User: The target is a YlmC/YmxH family sporulation protein from Bacillota, possibly just one domain of it, and the binder is a nanobody.

Target sequence: MLLSELAEKEIVNLHDGAKLGTMGESDIRINDQGGIEAIIVSPRANHVWFLAKNSNRENENIVIPWQAVKKIGNEVIIVDIDIPSL

Starting nanobody: AVQLQASGGGFVQPGGSLRLSCAASGFTSSILTMGWFRQAPGKEREFVSYIWVDSGSTYYEDSVKGRFTISRDNSKNTVYLQMNSLRAEDTATYYCAAFTGGRLGNNYRYWQYWGQGTQVTVSS

The predicted pose of the binder on its target:
């Protein structure tokens, strides 16, 4: 699967049915072994994350641990995470 | 269940140093970040610092930048807070916390697991 194919997929939370945005609007945190640690979802539509050099990109964002991903479908990525007050 | 054990508090004079430790055990899920919050009497619990346990990326509240350093041991189950140039305003109960997902930030309500506090008193 190509990264560009992920970008259009919508992230859907199984826990409450919420739509958390698309992968293209999200960032991926990669650990020191090259594995995916988490998906970082920004709550702001105007956020240009590639320009945020020394900012705390994870602060006030939704952090989805990679193990919370349940299925990668054609149109959606299904995650299961408890996010109070979402 | 995650259990967190904080230690290392004490009494110091202004300008002194202390090192806090927090050991995590009993994991049923992966911890993403560990951090420190503090609470002075009559005040709400406030953010101090956190670290991504796997990568080591760190974040600090502005009033402690340059004075406090968060770090982790090689096992990534223990985090430390080195507190230098301590001031009277740093007097508080210090709490270790762990985050496993959801909203991340300075709000203590976002964090899932908490240790018992350790008292830090900075007094002349």
């Amino acid at each position: 699967m190509l990264l560009s194919e992920l970008a259009e997929k919508e992230i859907v939370n199984l826990h409450d049915g919420a739509k958390l945005g698309t992968m293209g609007e999200s960032d991926i945190r990669i650990n020191d072994q090259g594995g995916i640690e988490a998906i970082i979802v920004s709550p702001r539509a105007n956020h240009v994350w590639f320009l945020a050099k020394n900012s705390n990109r994870e602060n006030e964002n939704i952090v989805i641990p990679w193990q919370a991903v349940k299925k990668i479908g054609n149109e959606v990525i299904i995650v299961d995470i408890d996010i109070p007050s979402l | 269940a995650v259990q967190l054990q904080a230690s290392g508090g004490g009494f110091v004079q202004p300008g002194g140093s202390l090192r806090l430790s927090c050991a995590a055990s009993g994991f049923t899920s992966s911890i993403l970040t560990m951090g420190w919050f503090r609470q002075a009497p009559g005040k709400e619990r406030e953010f101090v610092s956190y670290i991504w346990v796997d990568s080591g990326s760190t974040y600090y509240e502005d009033s402690v930048k340059g004075r406090f350093t968060i770090s982790r041991d090689n096992s990534k189950n223990t985090v430390y807070l080195q507190m230098n140039s301590l001031r009277a305003e740093d007097t508080a109960t210090y709490y270790c916390a762990a985050f496993t997902g959801g909203r991340l930030g300075n709000n203590y309500r976002y964090w899932q697991y908490w240790g018992q506090g350790t008292q830090v008193t900075v007094s002349s």

What is the site like?

Reply: It combines strands, carrying target R29, E37, V63 and P65, with loops around target N31 and D32, N56 to N61, and I81 to L86. The nanobody's CDR2 lies by target R29 and E37, while CDR3 runs along target E60 to V63. Numbering is sequential along each chain, with no antibody scheme. All structures and binding changes here are computed by a model that assesses predicted interfaces, and none is measured.

User: What happens in the first trial, with binder mutations L104R and N106S?

Reply: Binder L104 makes backbone hydrogen bonds with target E60 and N61 and rests against V63, while binder N106 only grazes target N59 and E60. Predicted affinity is much lower, so the starting design remains the current lead. The arginine loses the bond to target E60 and sits near target R29, and the serine has no stable contact. Charge repulsion is plausible, though neither mutation is isolated.

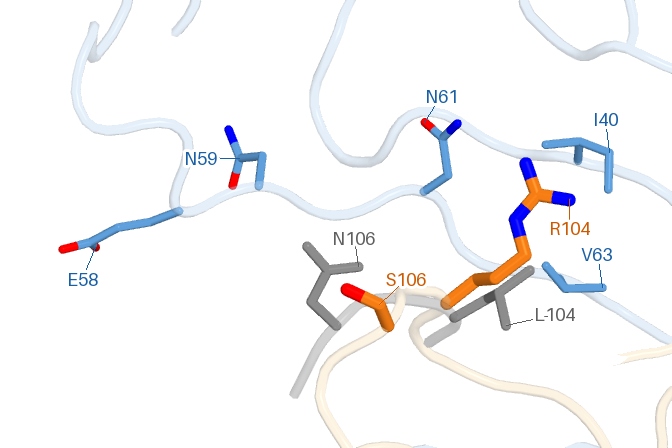
L104R and N106S near target E58, N59, N61 and V63, with old side chains gray, new ones orange and target residues blue. The close-ups each come from a single predicted structure, whose polar contacts are dashed; only those that persist from model to model count as bonds in the text.

User: What about D54S with T100V?

Reply: Binder D54 hydrogen-bonds to target N31 but lies close to the similarly charged E37. Binder T100 brushes target P65. The pair gives higher predicted affinity and becomes the current lead. S54 bonds to target E37, V100 stays marginal, and binder R103 gains contacts with target I83 and P84. Replacing an acid beside another acid probably helps, but this trial cannot divide the credit.

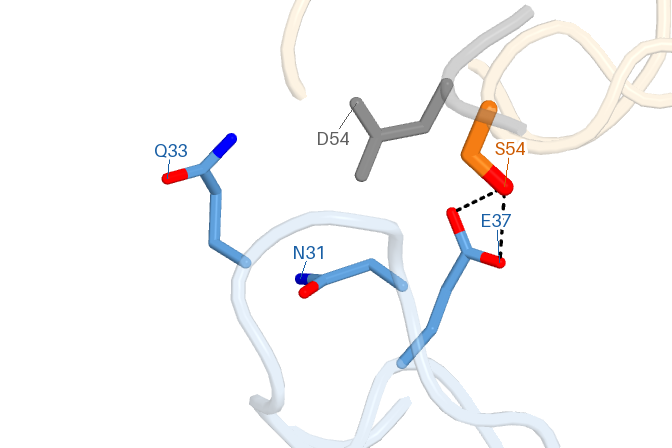
D54S with target N31, Q33 and E37.

User: And Y59N together with L104K?

Reply: In the current lead, binder Y59 just reaches target R29, and binder L104 still contacts target E60, N61 and V63. Predicted affinity is lower, and both mutations are dropped. The lysine keeps the leucine's contacts, while the asparagine makes no lasting one. Both variants with a positive charge at 104 fare worse, suggesting that leucine suits target V63 better, although each carries a second mutation.

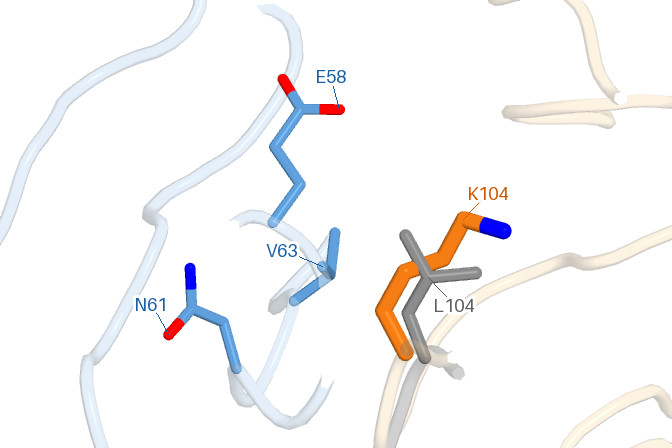
L104K with target E58, N61 and V63.

User: What does Y108P do?

Reply: Binder Y108, in CDR3, has no consistent contact with the target. Predicted affinity is higher with proline, which joins the current lead. The proline makes no contact either, but binder R103 now lies against target P84 and L86, and binder S54 switches from target E37 to the backbone of D32. Proline restricts the backbone, so it may favor a useful loop shape.

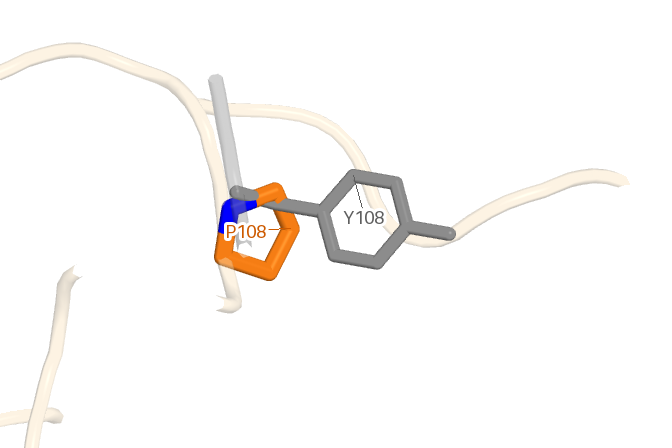
Y108P, with no target residue close enough to draw.

User: How does F99L fare?

Reply: Binder F99, in CDR3, sets its ring against target V63. The mutation leaves predicted affinity far lower, so phenylalanine stays. Leucine scarcely reaches that valine, and binder R103 loses its packing against target E60 and P84. A smaller hydrophobic side chain seems unable to fill the ring's space.

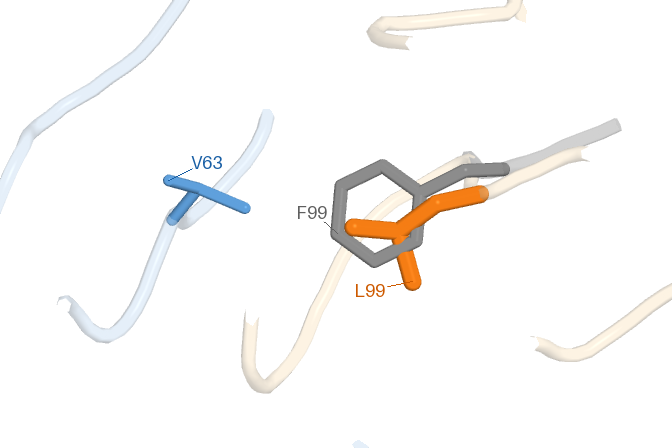
F99L with target V63.

User: What about G105K?

Reply: Binder G105, in CDR3, lightly touches target E60. Predicted affinity is much lower, and the glycine is kept. Lysine merely skims target V63, while binder R103 loses packing against target E60, P84 and L86. Despite the acids nearby, no salt bridge appears, and the loop may need glycine's flexibility.

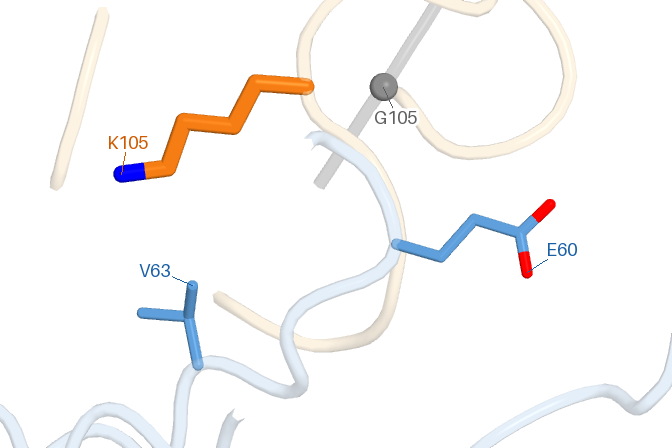
G105K with target E60 and V63.

User: Suppose W52V and F99I come together?

Reply: Binder W52, in CDR2, lies against target R29 and V63, and binder F99 shares that valine. This variant has far lower predicted affinity and is set aside. It cannot be placed reliably on the target, so its contacts are unknown. Losing two aromatic rings probably hollows out the interface, though their separate costs are unclear.

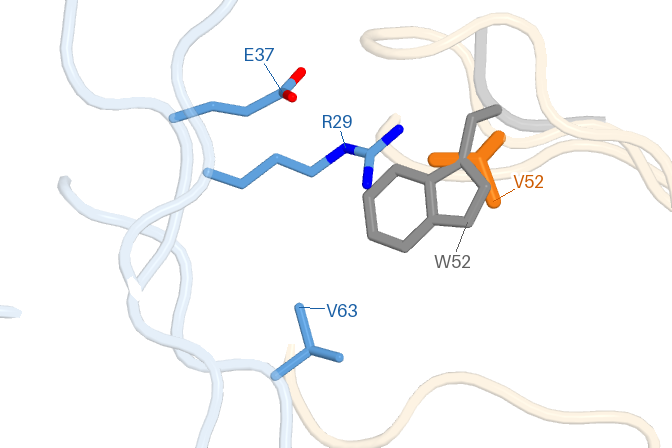
W52V, with the variant laid onto the earlier design's pose, beside target R29, E37 and V63.

User: What does V100Q change?

Reply: Binder V100 has only glancing contact with target P65. Predicted affinity is about the same, so the current lead keeps valine. Glutamine touches that proline just as lightly, which suggests that this position tolerates both polar and nonpolar side chains.

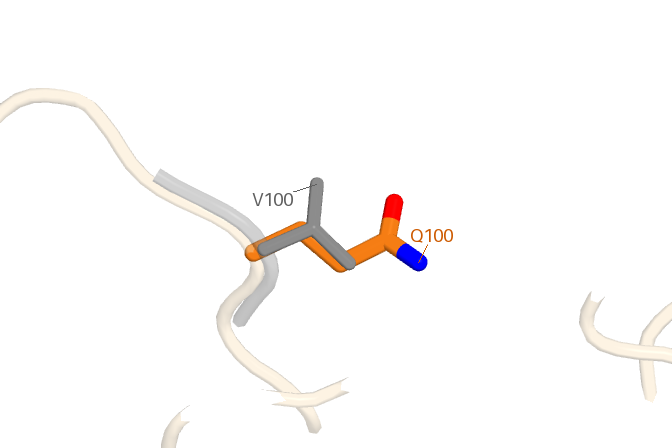
V100Q, with no target residue near enough to show.

User: And Y110G?

Reply: Binder Y110, in CDR3, leans on target P84. Predicted affinity comes out lower, and tyrosine stays. Glycine loses that contact, and binder R103 no longer packs against target E60 and P84. The ring may both cover the target's proline and help position the arginine.

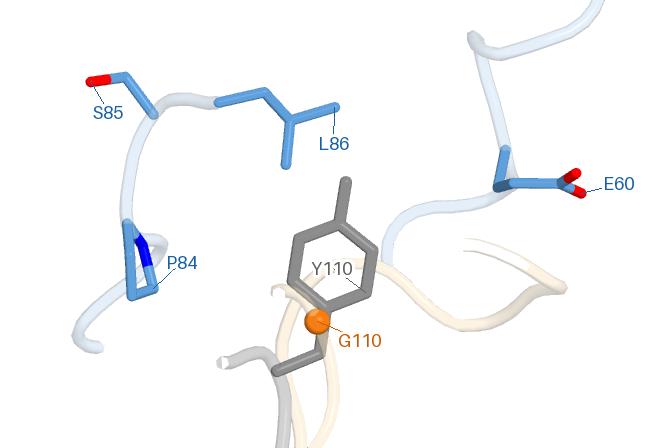
Y110G with target E60, P84, S85 and L86.

User: What happens with S54D, restoring the starting residue?

Reply: Binder S54 hydrogen-bonds to the backbone of target D32. With aspartate, predicted affinity is lower, so serine is retained. The aspartate touches target N31 and again puts a negative charge near E37. Because binder V100 is unchanged, this trial isolates position 54 and supports the inference that removing the acid relieves repulsion.

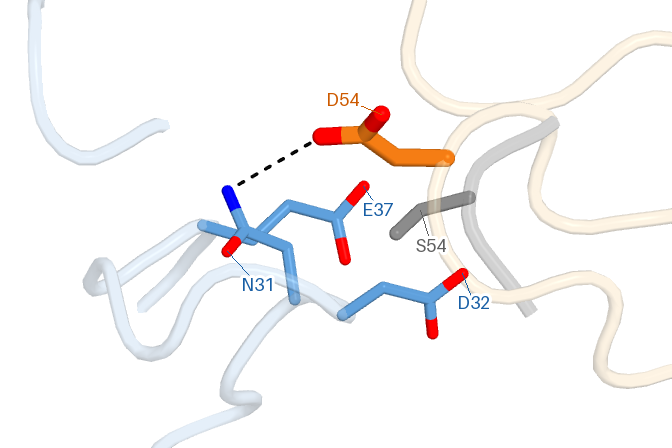
S54D with target N31, D32 and E37.

User: How about S55Y next door?

Reply: Binder S55 forms a hydrogen bond with target R29. Predicted affinity is essentially unchanged, and the current lead stands. Tyrosine gives up that bond and lies across target I30, N31 and D32, so the new packing may roughly repay the loss.

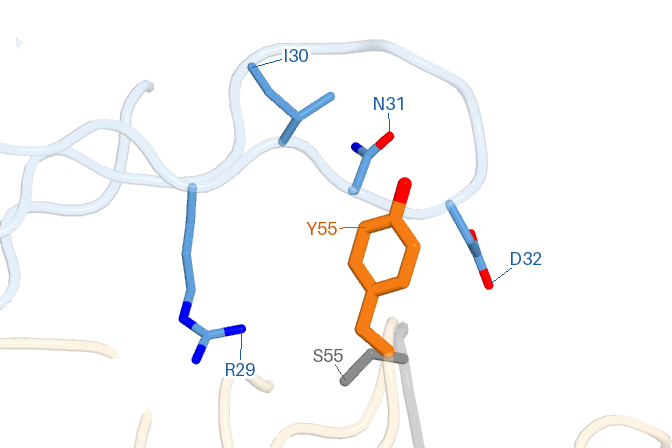
S55Y with target R29, I30, N31 and D32.

User: What comes of G102F?

Reply: Binder G102, in CDR3, pairs with target V63 through a backbone hydrogen bond. Predicted affinity is far lower, and the mutation is discarded. No dependable bound arrangement emerges. Backbones this close probably leave no room for a bulky ring.

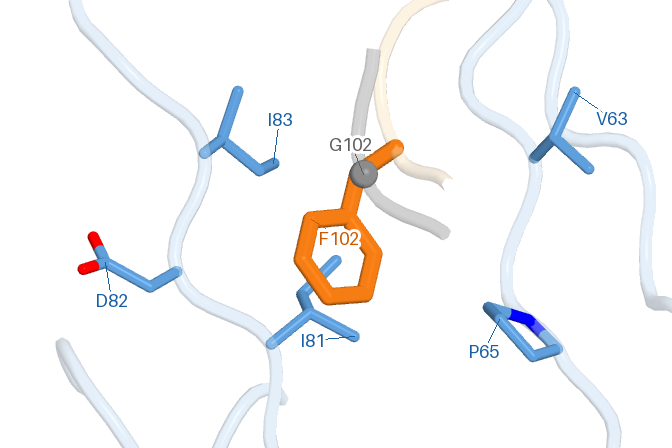
G102F with target V63, P65 and I81 to I83.

User: And T33V?

Reply: Binder T33, in CDR1, makes no regular contact with the target. Valine gives higher predicted affinity and enters the current lead. It has no target contact either, though binder Y50 gains a hydrogen bond to target E58. An indirect effect on neighboring side chains is possible, but the contacts do not establish the cause.

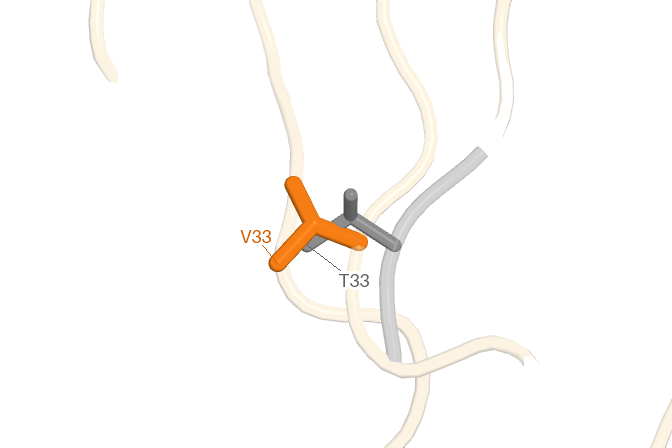
T33V, with no target residue within drawing range.

User: What does R103K do?

Reply: Binder R103 hydrogen-bonds to the backbones of target E60 and P84, and rests against both residues and L86. Predicted affinity is lower with lysine, so arginine stays. Lysine contacts only target I83. Since the charge is the same, the difference likely lies in arginine's broad guanidinium group, which can bridge separate backbone carbonyls.

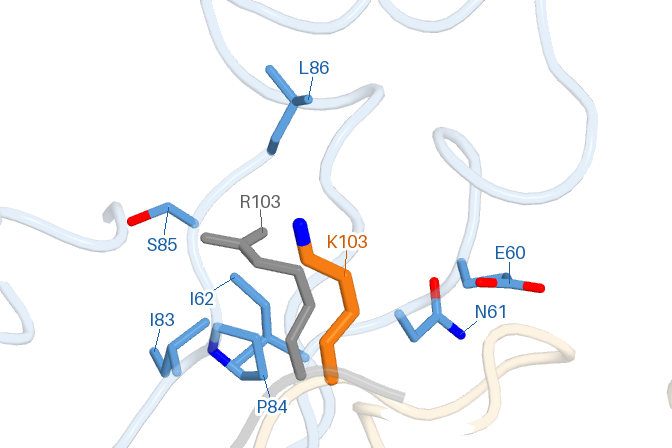
R103K with target E60, I83, P84 and L86.

User: How does F99L behave in the current lead, now that V33 is present?

Reply: Binder F99 still sits against target V63. Once more predicted affinity is much lower, and phenylalanine is kept. This time leucine has no persistent target contact at all. The same result in two backgrounds strengthens the case that the ring's reach matters.

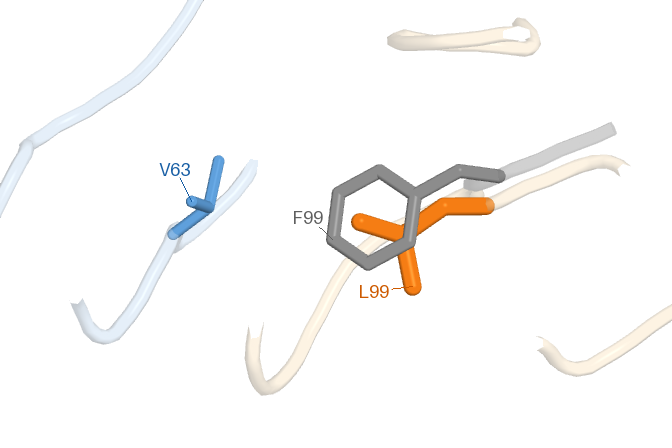
F99L beside target V63.

User: What about S54G with R103S?

Reply: Binder S54 contacts target N31 and the backbone of D32, while binder R103 spans target E60, P84 and L86. Together the mutations give far lower predicted affinity, and neither is kept. The glycine's backbone bonds to target D32 and E37, but the new serine only brushes target N61, I62 and I83. Losing the arginine's bridge is a likely cause, in line with R103K, though S54G may contribute.

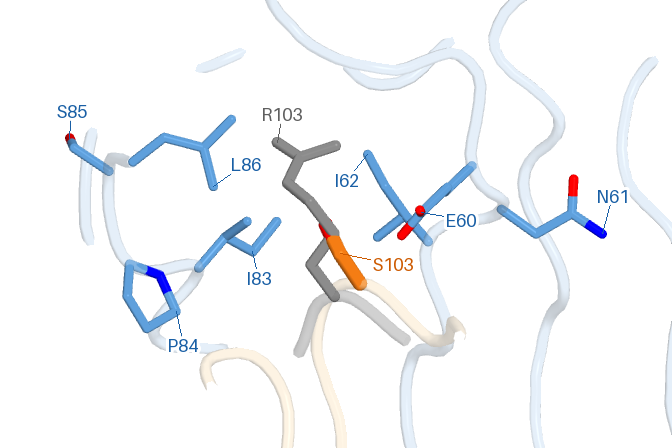
R103S with target E60 to I62 and I83 to L86.

User: And Y50H with G101A?

Reply: Binder Y50, in CDR2, hydrogen-bonds to target E58, and binder G101 grazes target V63, P65 and I81. Predicted affinity is much lower, leaving the current lead in place. Histidine loses the bond. Alanine settles against target P65 and I81, yet binder R103 loses its bond to target P84. The missing tyrosine or a loop displaced by the added methyl could be responsible.

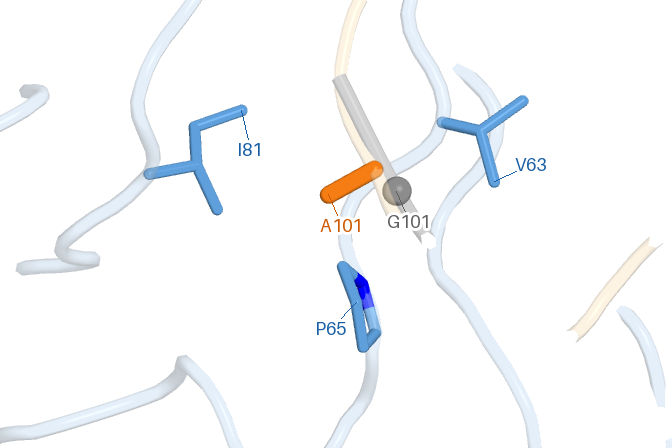
G101A with target V63, P65 and I81.

User: What is the effect of T28K?

Reply: Binder T28, in CDR1, has no sustained target contact. Predicted affinity stays about level, so threonine remains. Lysine finds no partner either, and the loss of binder R109's bond to target L86 seems to matter little.

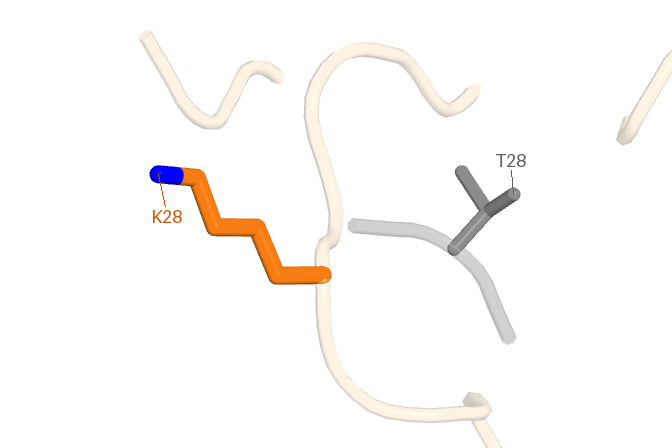
T28K, with the old binder laid onto the new pose and no target residue close enough to draw.

User: Which design is best overall?

Reply: It is the current lead, carrying T33V, D54S, T100V and Y108P. Its predicted affinity is far higher than the starting design's, and its interface is modelled with confidence.

Final sequence: AVQLQASGGGFVQPGGSLRLSCAASGFTSSILVMGWFRQAPGKEREFVSYIWVSSGSTYYEDSVKGRFTISRDNSKNTVYLQMNSLRAEDTATYYCAAFVGGRLGNNPRYWQYWGQGTQVTVSS

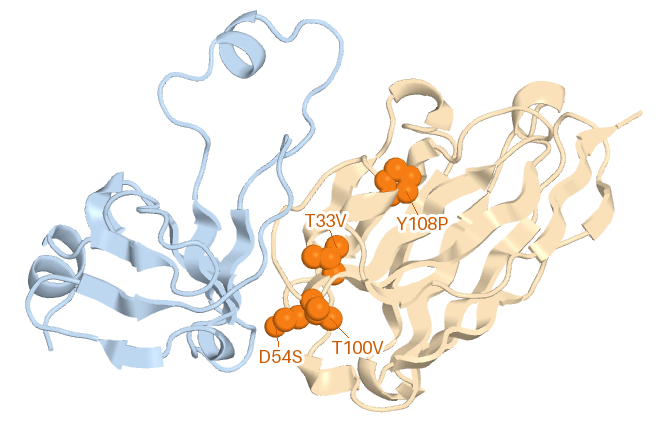
The whole final complex, with the target pale blue, the binder pale orange and side chains that differ from the start as orange spheres.

User: So what does this target want from a binder?

Reply: The predictions favor hydrophobic cover for target V63, from an aromatic ring at binder 99 and probably from W52 and L104, although those two change only in paired mutations. They favor CDR3 backbone bonds to target E60, N61 and V63, with glycine kept at binder 102 and 105. Arginine at binder 103 links target E60 to the target's C-terminal tail, with tyrosine at binder 110 packing alongside.

In CDR2, serine suits binder 54 better than aspartate, and binder Y50 offers a hydrogen bond to target E58. Binder P108 and V33 help without direct contact, perhaps by shaping the loops, while binder 28, 55 and 100 tolerate the substitutions tried.

The predictions argue against an acid near target E37, smaller replacements for the interface aromatics or binder R103, bulky side chains in place of the CDR3 glycines and, less certainly, a positive charge at binder 104.